Substitutions in a helical minibinder modelled against APR03_000609

The target was the nucleoid-associated protein APR03_000609 from Promicromonospora, or possibly one domain of it. The site comprised largely nonpolar faces of helices near either end of the chain, together with the adjoining loops.

Target sequence: MSTTPEFDVKALAAQTRQMQESMARARERIEQLQATGNDGTGMVTATVGGDGRVLSLRIDPSVIDPTRPDVVEDLVVAATNTAIDALRDLHAESIGAVTEQIGGLLDGLDGSPFGGAGHVPPPEQHR

The starting binder had 64 residues, forming two helices joined by a loop.

Starting sequence: SSRRRLRRRFRRIERRFAELLRALEEAEARGDYDSPELRRLASEDARLADDFIEYLYELQRALS

The two are predicted to dock like this:
């Protein structure tokens, strides 16, 4: 007679495969993330990639004034910083989703007949 | 760079999961349902998942 199916070796192997697949998908998503930001007026738009590099800038010619280079310089800084902030938000969202998914899989293992191999408490956050 | 170090850490975790999955599939083929070996494998599975969560926190810090 079978015990509960969720705690046999077949169920554990399936959960392990699901975790492995989730890890691979999360890595791919995080590596492919890009974000855009603008200067607030839309005259300058910056795009940044997952490694933190600036991938592109689009500058409306109307803000290019050779007698006032400080104007476009300020707009580029604003757009770039906005794009970096947006990328941080996307990373946090993606990591949060994976953490919740893995936490759900660990909760299933806690109820397994093979023991309550509870997860390690999260490490203290760095500031 | 810190991104290169983090990538290596992720690959180590990935290899450990692959090895664990093979061990679980072998235990499945043997029909092993209640043994100290399965308890160790289940514990290793949970530890590896926790290691990945810790990696994600480290990655988040490196990107912020």
């Amino acid at each position: 007679m079978s015990t509960t199916p969720e705690f046999d070796v077949k169920a554990l192997a399936a959960q392990t495969r699901q975790m492995q697949e989730s890890m691979a998908r999360a890595r791919e998503r995080i590596e492919q993330l890009q974000a855009t930001g603008n200067d607030g007026t839309g005259m300058v738009t910056a795009t940044v990639g997952g490694d933190g590099r600036v991938l592109s800038l689009r500058i409306d010619p109307s803000v290019i004034d050779p007698t006032r280079p400080d104007v476009v310089e300020d707009l580029v800084v604003a757009a770039t910083n906005t794009a970096i902030d947006a990328l941080r938000d996307l990373h946090a969202e993606s990591i949060g989703a994976v953490t919740e998914q893995i936490g759900g899989l660990l909760d299933g293992l806690d109820g397994s007949p093979f023991g309550g191999a509870g997860h390690v408490p999260p490490p203290e956050q760095h500031r | 760079s810190s991104r290169r170090r983090l990538r290596r850490r992720f690959r180590r975790i990935e290899r450990r999961f692959a090895e664990l999955l093979r061990a679980l599939e072998e235990a499945e083929a043997r029909g092993d349902y209640d043994s100290p070996e399965l308890r160790r494998l289940a514990s290793e599975d949970a530890r590896l998942a926790d290691d990945f969560i810790e990696y994600l926190y480290e990655l988040q810090r490196a990107l912020s």

All structures and binding effects described here were computed, and none was measured. Each mutant was compared with the parent sequence, meaning the best design up to that point. Substitutions always refer to the binder.

1. F52L, in helix 2, was predicted to be neutral. Phe52 had packed against target Met23, Val98 and Ile102, and the smaller leucine lost Val98 but retained the others. This nonpolar patch apparently did not require an aromatic ring. The parent sequence was kept.

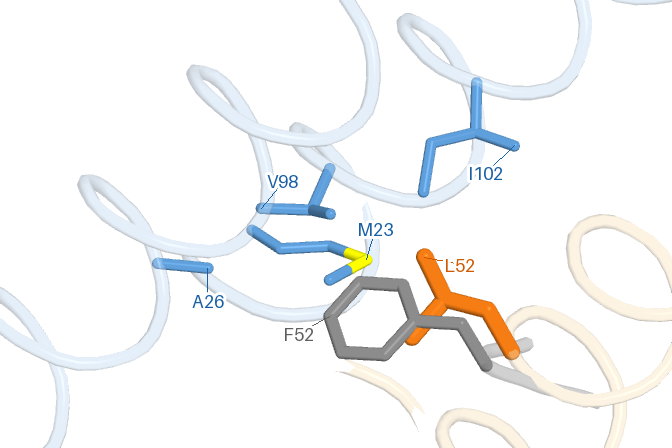
F52L beside target Met23, Ala26, Val98 and Ile102, with the old side chain in gray, the new one in orange and target residues in blue. Throughout, dashed lines are the polar contacts of just the one model drawn; the text follows the consensus of the predictions, so the two can differ.

2. R3H in helix 1 and R61F in helix 2 left the modelled interface about as good as before and were not adopted. Arg3 had only grazed target Gly50, Asp51 and Gly52, and histidine made no lasting contact. Position 61 engaged the target with neither side chain, so both positions seemed peripheral.

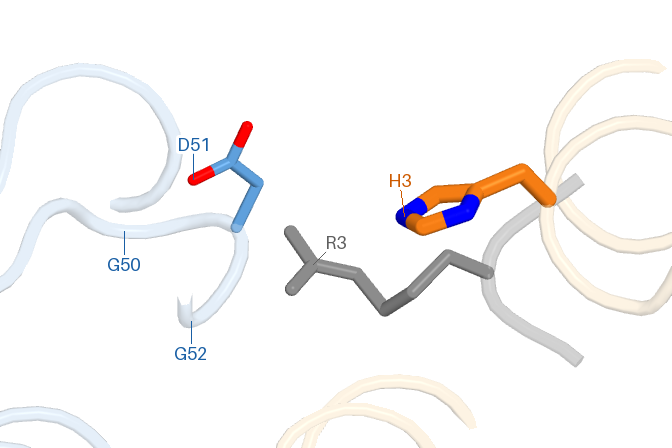
R3H near target Gly50, Asp51 and Gly52.

3. E25K (helix 1) with A42M (helix 2) was predicted to impair binding severely and was discarded. Glu25 had formed a salt bridge with target Arg17, and Ala42 had rested against target Phe114. The mutant could not be placed reliably. Lysine may have repelled the arginine, or methionine may have crowded a space suited to alanine.

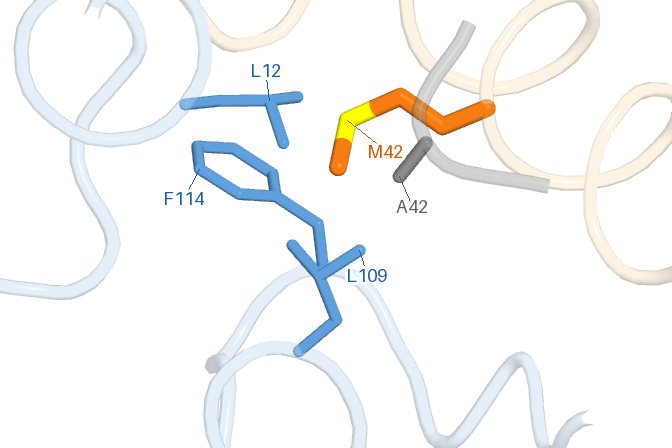
A42M laid onto the earlier design's pose, with target Leu12, Leu109 and Phe114.

4. The predicted effect of E25F with F52I was strongly negative, and no dependable binding mode emerged. Phenylalanine could not replace the salt bridge to target Arg17. Since leucine had been tolerated at position 52, that loss was the likelier cause, although β-branched isoleucine might also have fitted poorly. Neither substitution was kept.

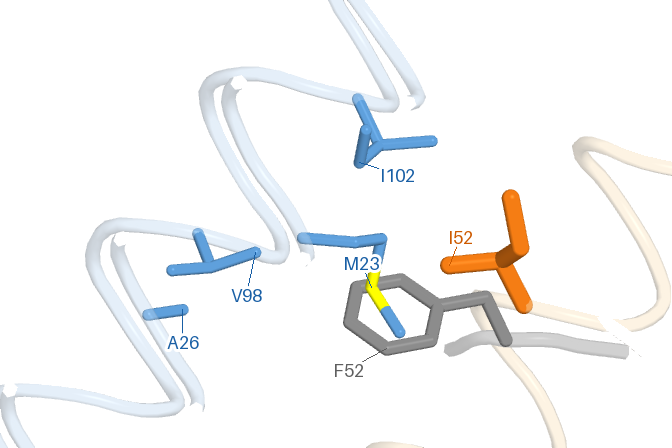
F52I with target Met23, Ala26, Val98 and Ile102.

5. L21W, L38F, A46G and S64H were together predicted to be highly deleterious and were rejected. In helix 1, Leu21 had lain against target Ala13, Thr16 and Arg17, and in helix 2, Leu38 had touched target Val9. Ala46 and the terminal Ser64 had made little or no contact. The mutant's position was uncertain, perhaps because the larger rings overfilled the interface or glycine weakened helix 2.

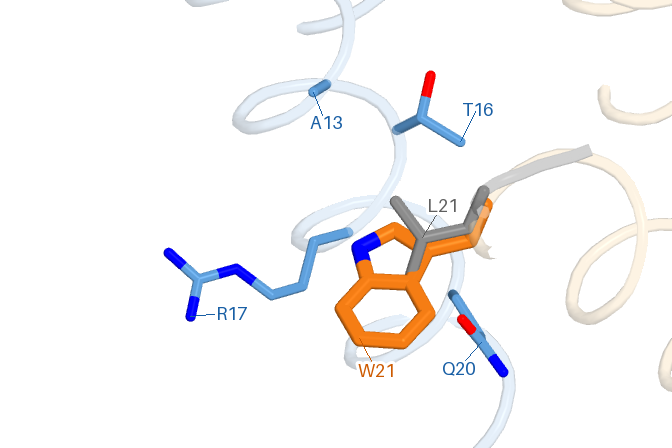
L21W with target Ala13, Thr16, Arg17 and Gln20.

6. With L56N in helix 2 and S64T at the C-terminus, the modelled interface deteriorated, and the parent sequence stood. Leu56 had contacted target Ile95 and Val98, whereas asparagine reached only Ile95. A polar amide probably suited this hydrophobic surface poorly, and the new packing of Thr64 on target Arg88 did not compensate.

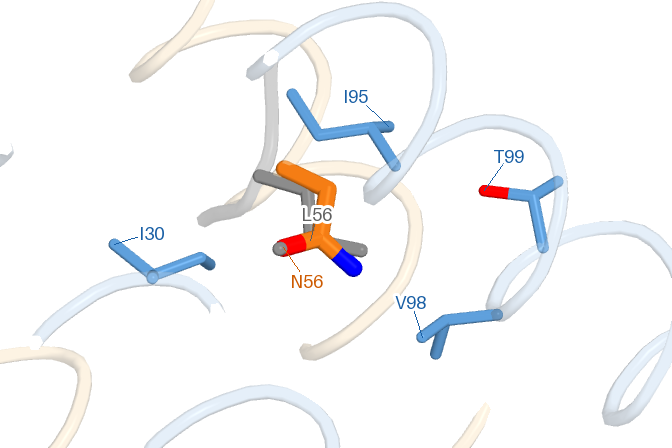
L56N with target Ile30, Ile95, Val98 and Thr99.

7. L63V, at the end of helix 2, had no appreciable predicted effect and was not carried forward. Valine packed against target His91 as leucine had, suggesting that a shorter nonpolar side chain sufficed at this edge.

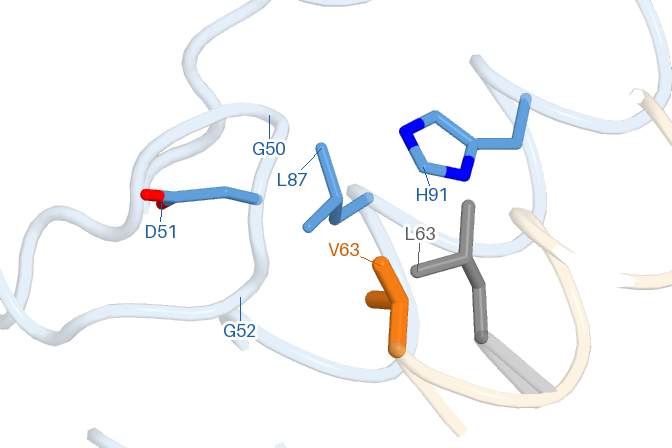
L63V near target Leu87 and His91.

8. R7E, in helix 1, was predicted to improve binding. Arg7 had made no persistent contact, but glutamate formed a salt bridge with target Arg27. This pairing probably explained the gain, even though binder Arg11 now lay close to the same positive charge and binder Leu56 lost target Ile95. The mutant became the parent sequence.

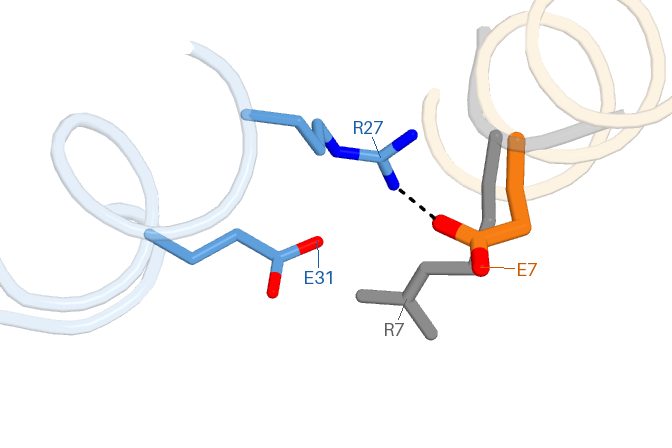
R7E with target Arg27 and Glu31.

9. The modelled interface improved with D45Q and Q60L, both in helix 2, and both were carried forward. Gln45 preserved the aspartate's hydrogen bond to target Thr16 and packed on Met19 instead of Leu12. Gln60 had touched only target Ile95, while leucine also covered His91 and Ala92. Binder Leu56 regained Ile95. Removing a charge and adding a hydrocarbon side chain both plausibly suited these largely nonpolar surroundings, but their contributions were not separated.

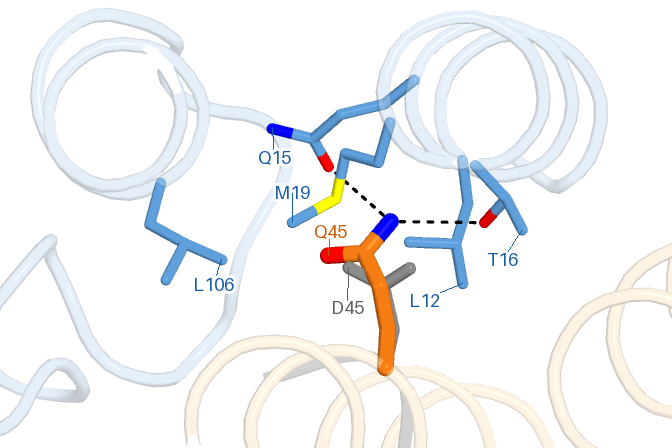
D45Q with target Leu12, Gln15, Thr16, Met19 and Leu106.

10. L21W and E25L in helix 1, with A49P and I53F in helix 2, had a strongly negative predicted effect and were dropped. No trustworthy complex was obtained. The mutant enlarged the residue facing target Ala13 and Thr16, removed the charge paired with Arg17, put a helix-disrupting proline opposite Leu106, and placed a ring where Ile53 had met Thr99 and Ile102. Any of these could have been responsible.

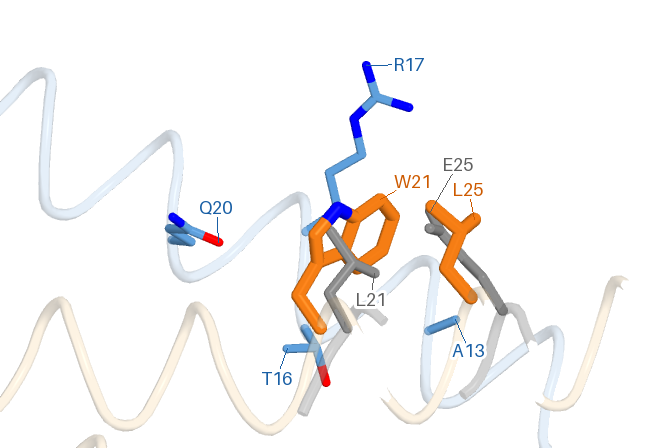
L21W and E25L with target Ala13, Thr16, Arg17 and Gln20.

11. L24Y (helix 1) with S43E (helix 2) was predicted to be deleterious and was not retained. Tyrosine touched target Leu12, Ala13 and Thr16, just as leucine had, and position 43 remained out of contact. The contacts did not explain the decline, though the ring may have been too bulky.

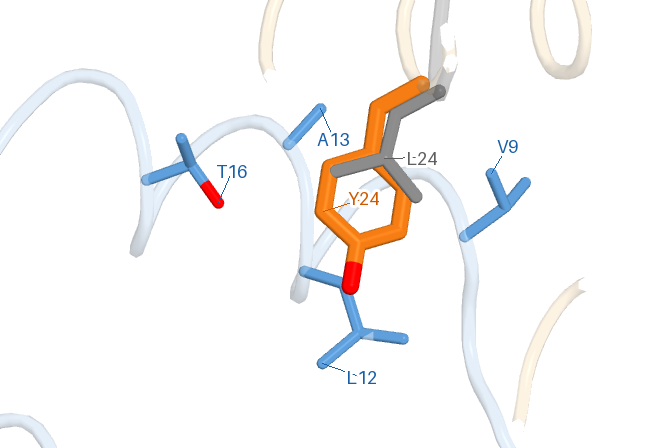
L24Y with target Val9, Leu12, Ala13 and Thr16.

12. L38N and I53E, both in helix 2, were predicted to impair binding and were set aside. Leu38 had packed on target Phe7 and Val9, and Ile53 on target Thr99 and Ile102, but the polar replacements merely brushed these residues. A salt bridge between binder Arg39 and target Glu6 also disappeared. Lost hydrophobic packing was the probable cause.

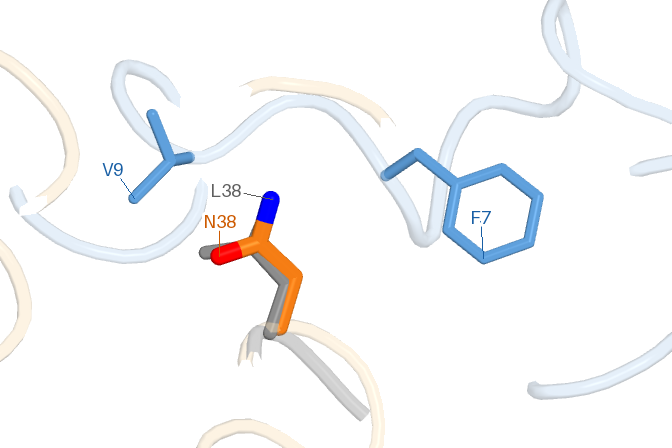
L38N with target Phe7 and Val9.

13. F10Y and L24I in helix 1, with D50G and F52Y in helix 2, were predicted to be beneficial and gave the new parent sequence. Tyr10 kept the phenylalanine's contacts with target Met23 and Arg27. Ile24 exchanged target Thr16 for Val9 while holding Leu12 and Ala13. Tyr52 retained target Met23 and Val98 and recovered Ile102, which the parent's Phe52 no longer reached. Gly50 skimmed target Val120, replacing an aspartate that by then lacked a stable partner. Binder Phe17, Ala49 and Leu59 also gained contacts. Better overall packing was a plausible explanation, but no single substitution could be credited.

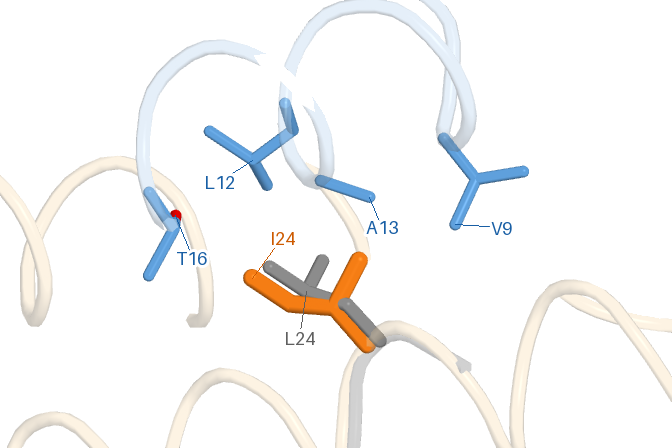
L24I with target Val9, Leu12, Ala13 and Thr16.

14. The modelled interface deteriorated sharply with E7R and R11Y in helix 1 and L38Y and A49P in helix 2, so none was kept. Restoring Arg7 abolished the salt bridge to target Arg27, although Tyr11 replaced a nearby like charge with a hydrogen bond to that residue. Tyr38 held target Val9 but lost Phe7 and Asp8. Pro49 still touched target Met19 and Leu106, yet, lacking a backbone NH, may have strained the helix.

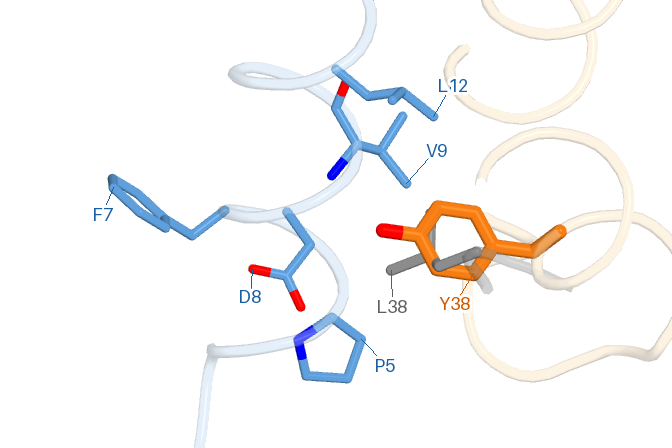
L38Y with target Pro5, Phe7, Asp8, Val9 and Leu12.

15. F17V in helix 1, combined with Y52F, Y57K and L60F in helix 2, was predicted to impair binding greatly and was rejected. Phe17 had spanned target Thr16, Met19, Gln20 and Met23, and valine lost Thr16. Lys57 gave up the tyrosine's packing on target Pro122 and Pro123. Phe60 traded target Ala92 for His91, while Phe52 kept its contacts and added target Ala26. Loss of the rings at positions 17 and 57 was a plausible cause.

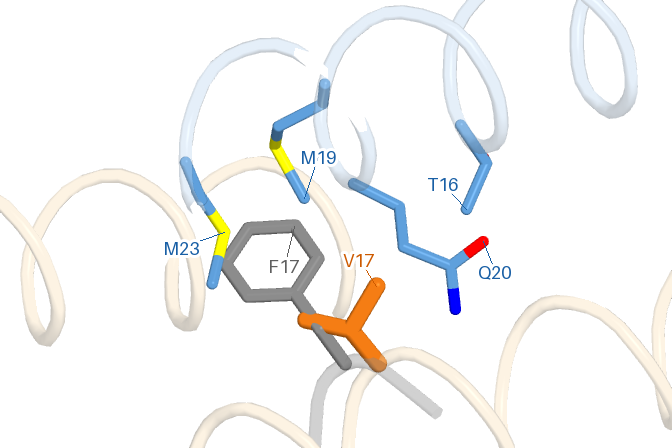
F17V with target Thr16, Met19, Gln20 and Met23.

16. For L63I, the predicted effect was negative, and leucine was retained. Isoleucine still packed on target His91, but the backbone of binder Ser64 lost its hydrogen bond to target Arg88. The helix end may have shifted. β-Branching alone was not an adequate explanation, since valine had been neutral in an earlier parent sequence.

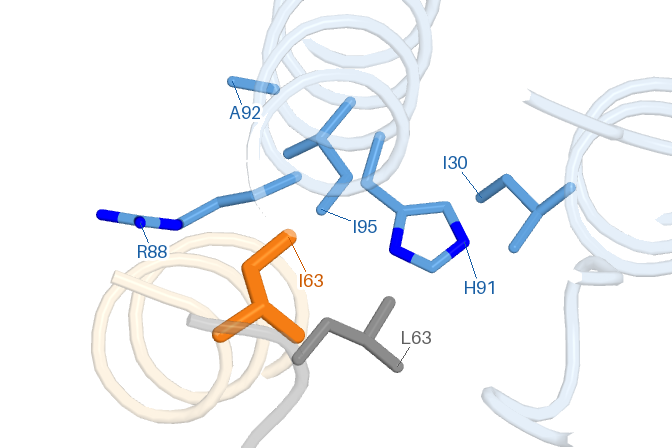
L63I with target Ile30, Arg88, His91, Ala92 and Ile95.

17. E54D, in helix 2, was predicted to be neutral and was not adopted. Neither acid made sustained contact with the target, so shortening the side chain while keeping its charge presumably mattered little.

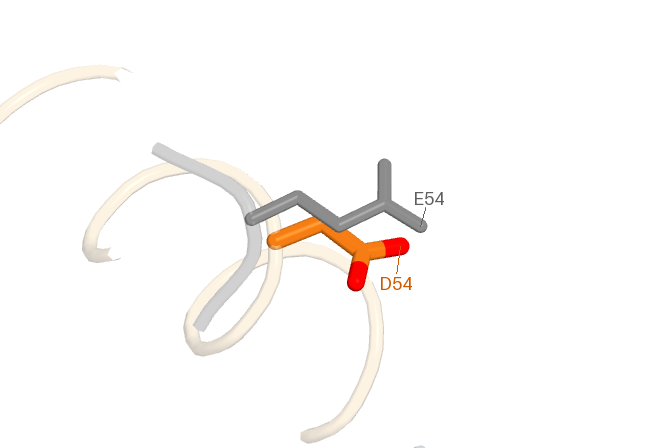
E54D, with no target residue close enough to be drawn.

18. R11Q in helix 1, with Q45V, Y57W and L60S in helix 2, produced little net predicted change, and the parent sequence stood. The binder shifted on the target. Gln11 removed the like charge near target Arg27, and Val45 packed on target Thr16, Met19 and Phe114 without the former hydrogen bond. Trp57 left target Pro122 but kept Pro123 and took over Ala92 and Ile95 from position 60, where serine hydrogen-bonded to target His91. Binder Ala49 and Tyr52 lost packing, so gains and losses may have cancelled.

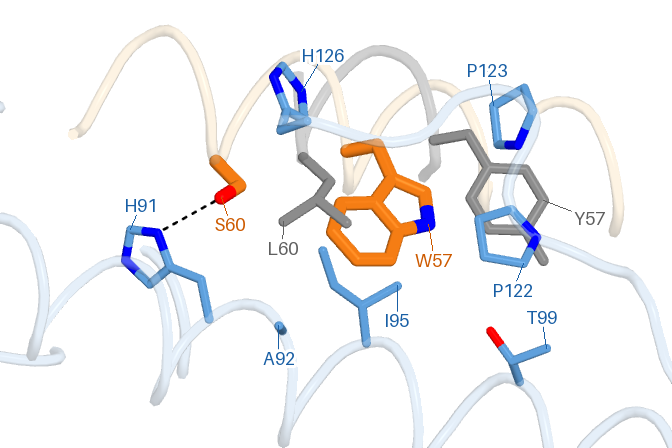
Y57W and L60S with target His91, Ala92, Ile95, Thr99, Pro122 and Pro123.

The best design overall was mutant 13, which carried R7E, F10Y, L24I, D45Q, D50G, F52Y and Q60L. Its interface was modelled with confidence, and its predicted binding was far better than that of the starting binder.

Final sequence: SSRRRLERRYRRIERRFAELLRAIEEAEARGDYDSPELRRLASEQARLAGDYIEYLYELLRALS

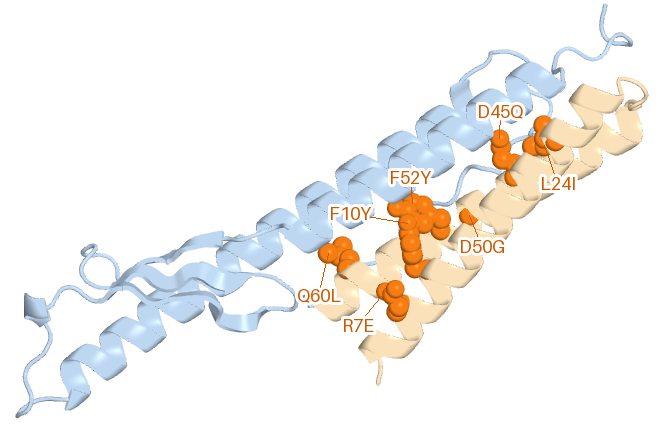
The final complex, with the target in pale blue, the binder in pale orange and side chains differing from the start as orange spheres.

The predictions favored a long hydrophobic interface flanked by acidic binder residues. Glu7, opposite target Arg27, was the only gain traced to a single substitution. Glu25, opposite target Arg17, also appeared important, as every mutant replacing it fared far worse, although each carried other substitutions.

On helix 1, the models favored aromatic residues at positions 10 and 17 around target Met23, and leucine or isoleucine at 21 and 24 against target Ala13 and its neighbors. On helix 2, they favored aliphatic residues at 38 against target Phe7 and Val9, and at 53, 56 and 60 along target Ala92 to Ile102. Alanine suited 42 and 49, an uncharged residue suited 45, and a ring at 57 covered target Pro123. Position 52 accepted leucine, phenylalanine or tyrosine, position 63 accepted leucine or valine, and positions 3, 54 and 61 tolerated the changes tried.

The predictions argued against isoleucine at 63 and, from combined substitutions only, against polar residues at 38, 53 and 56, bulky rings at 21, 24 and 38, and proline at 49.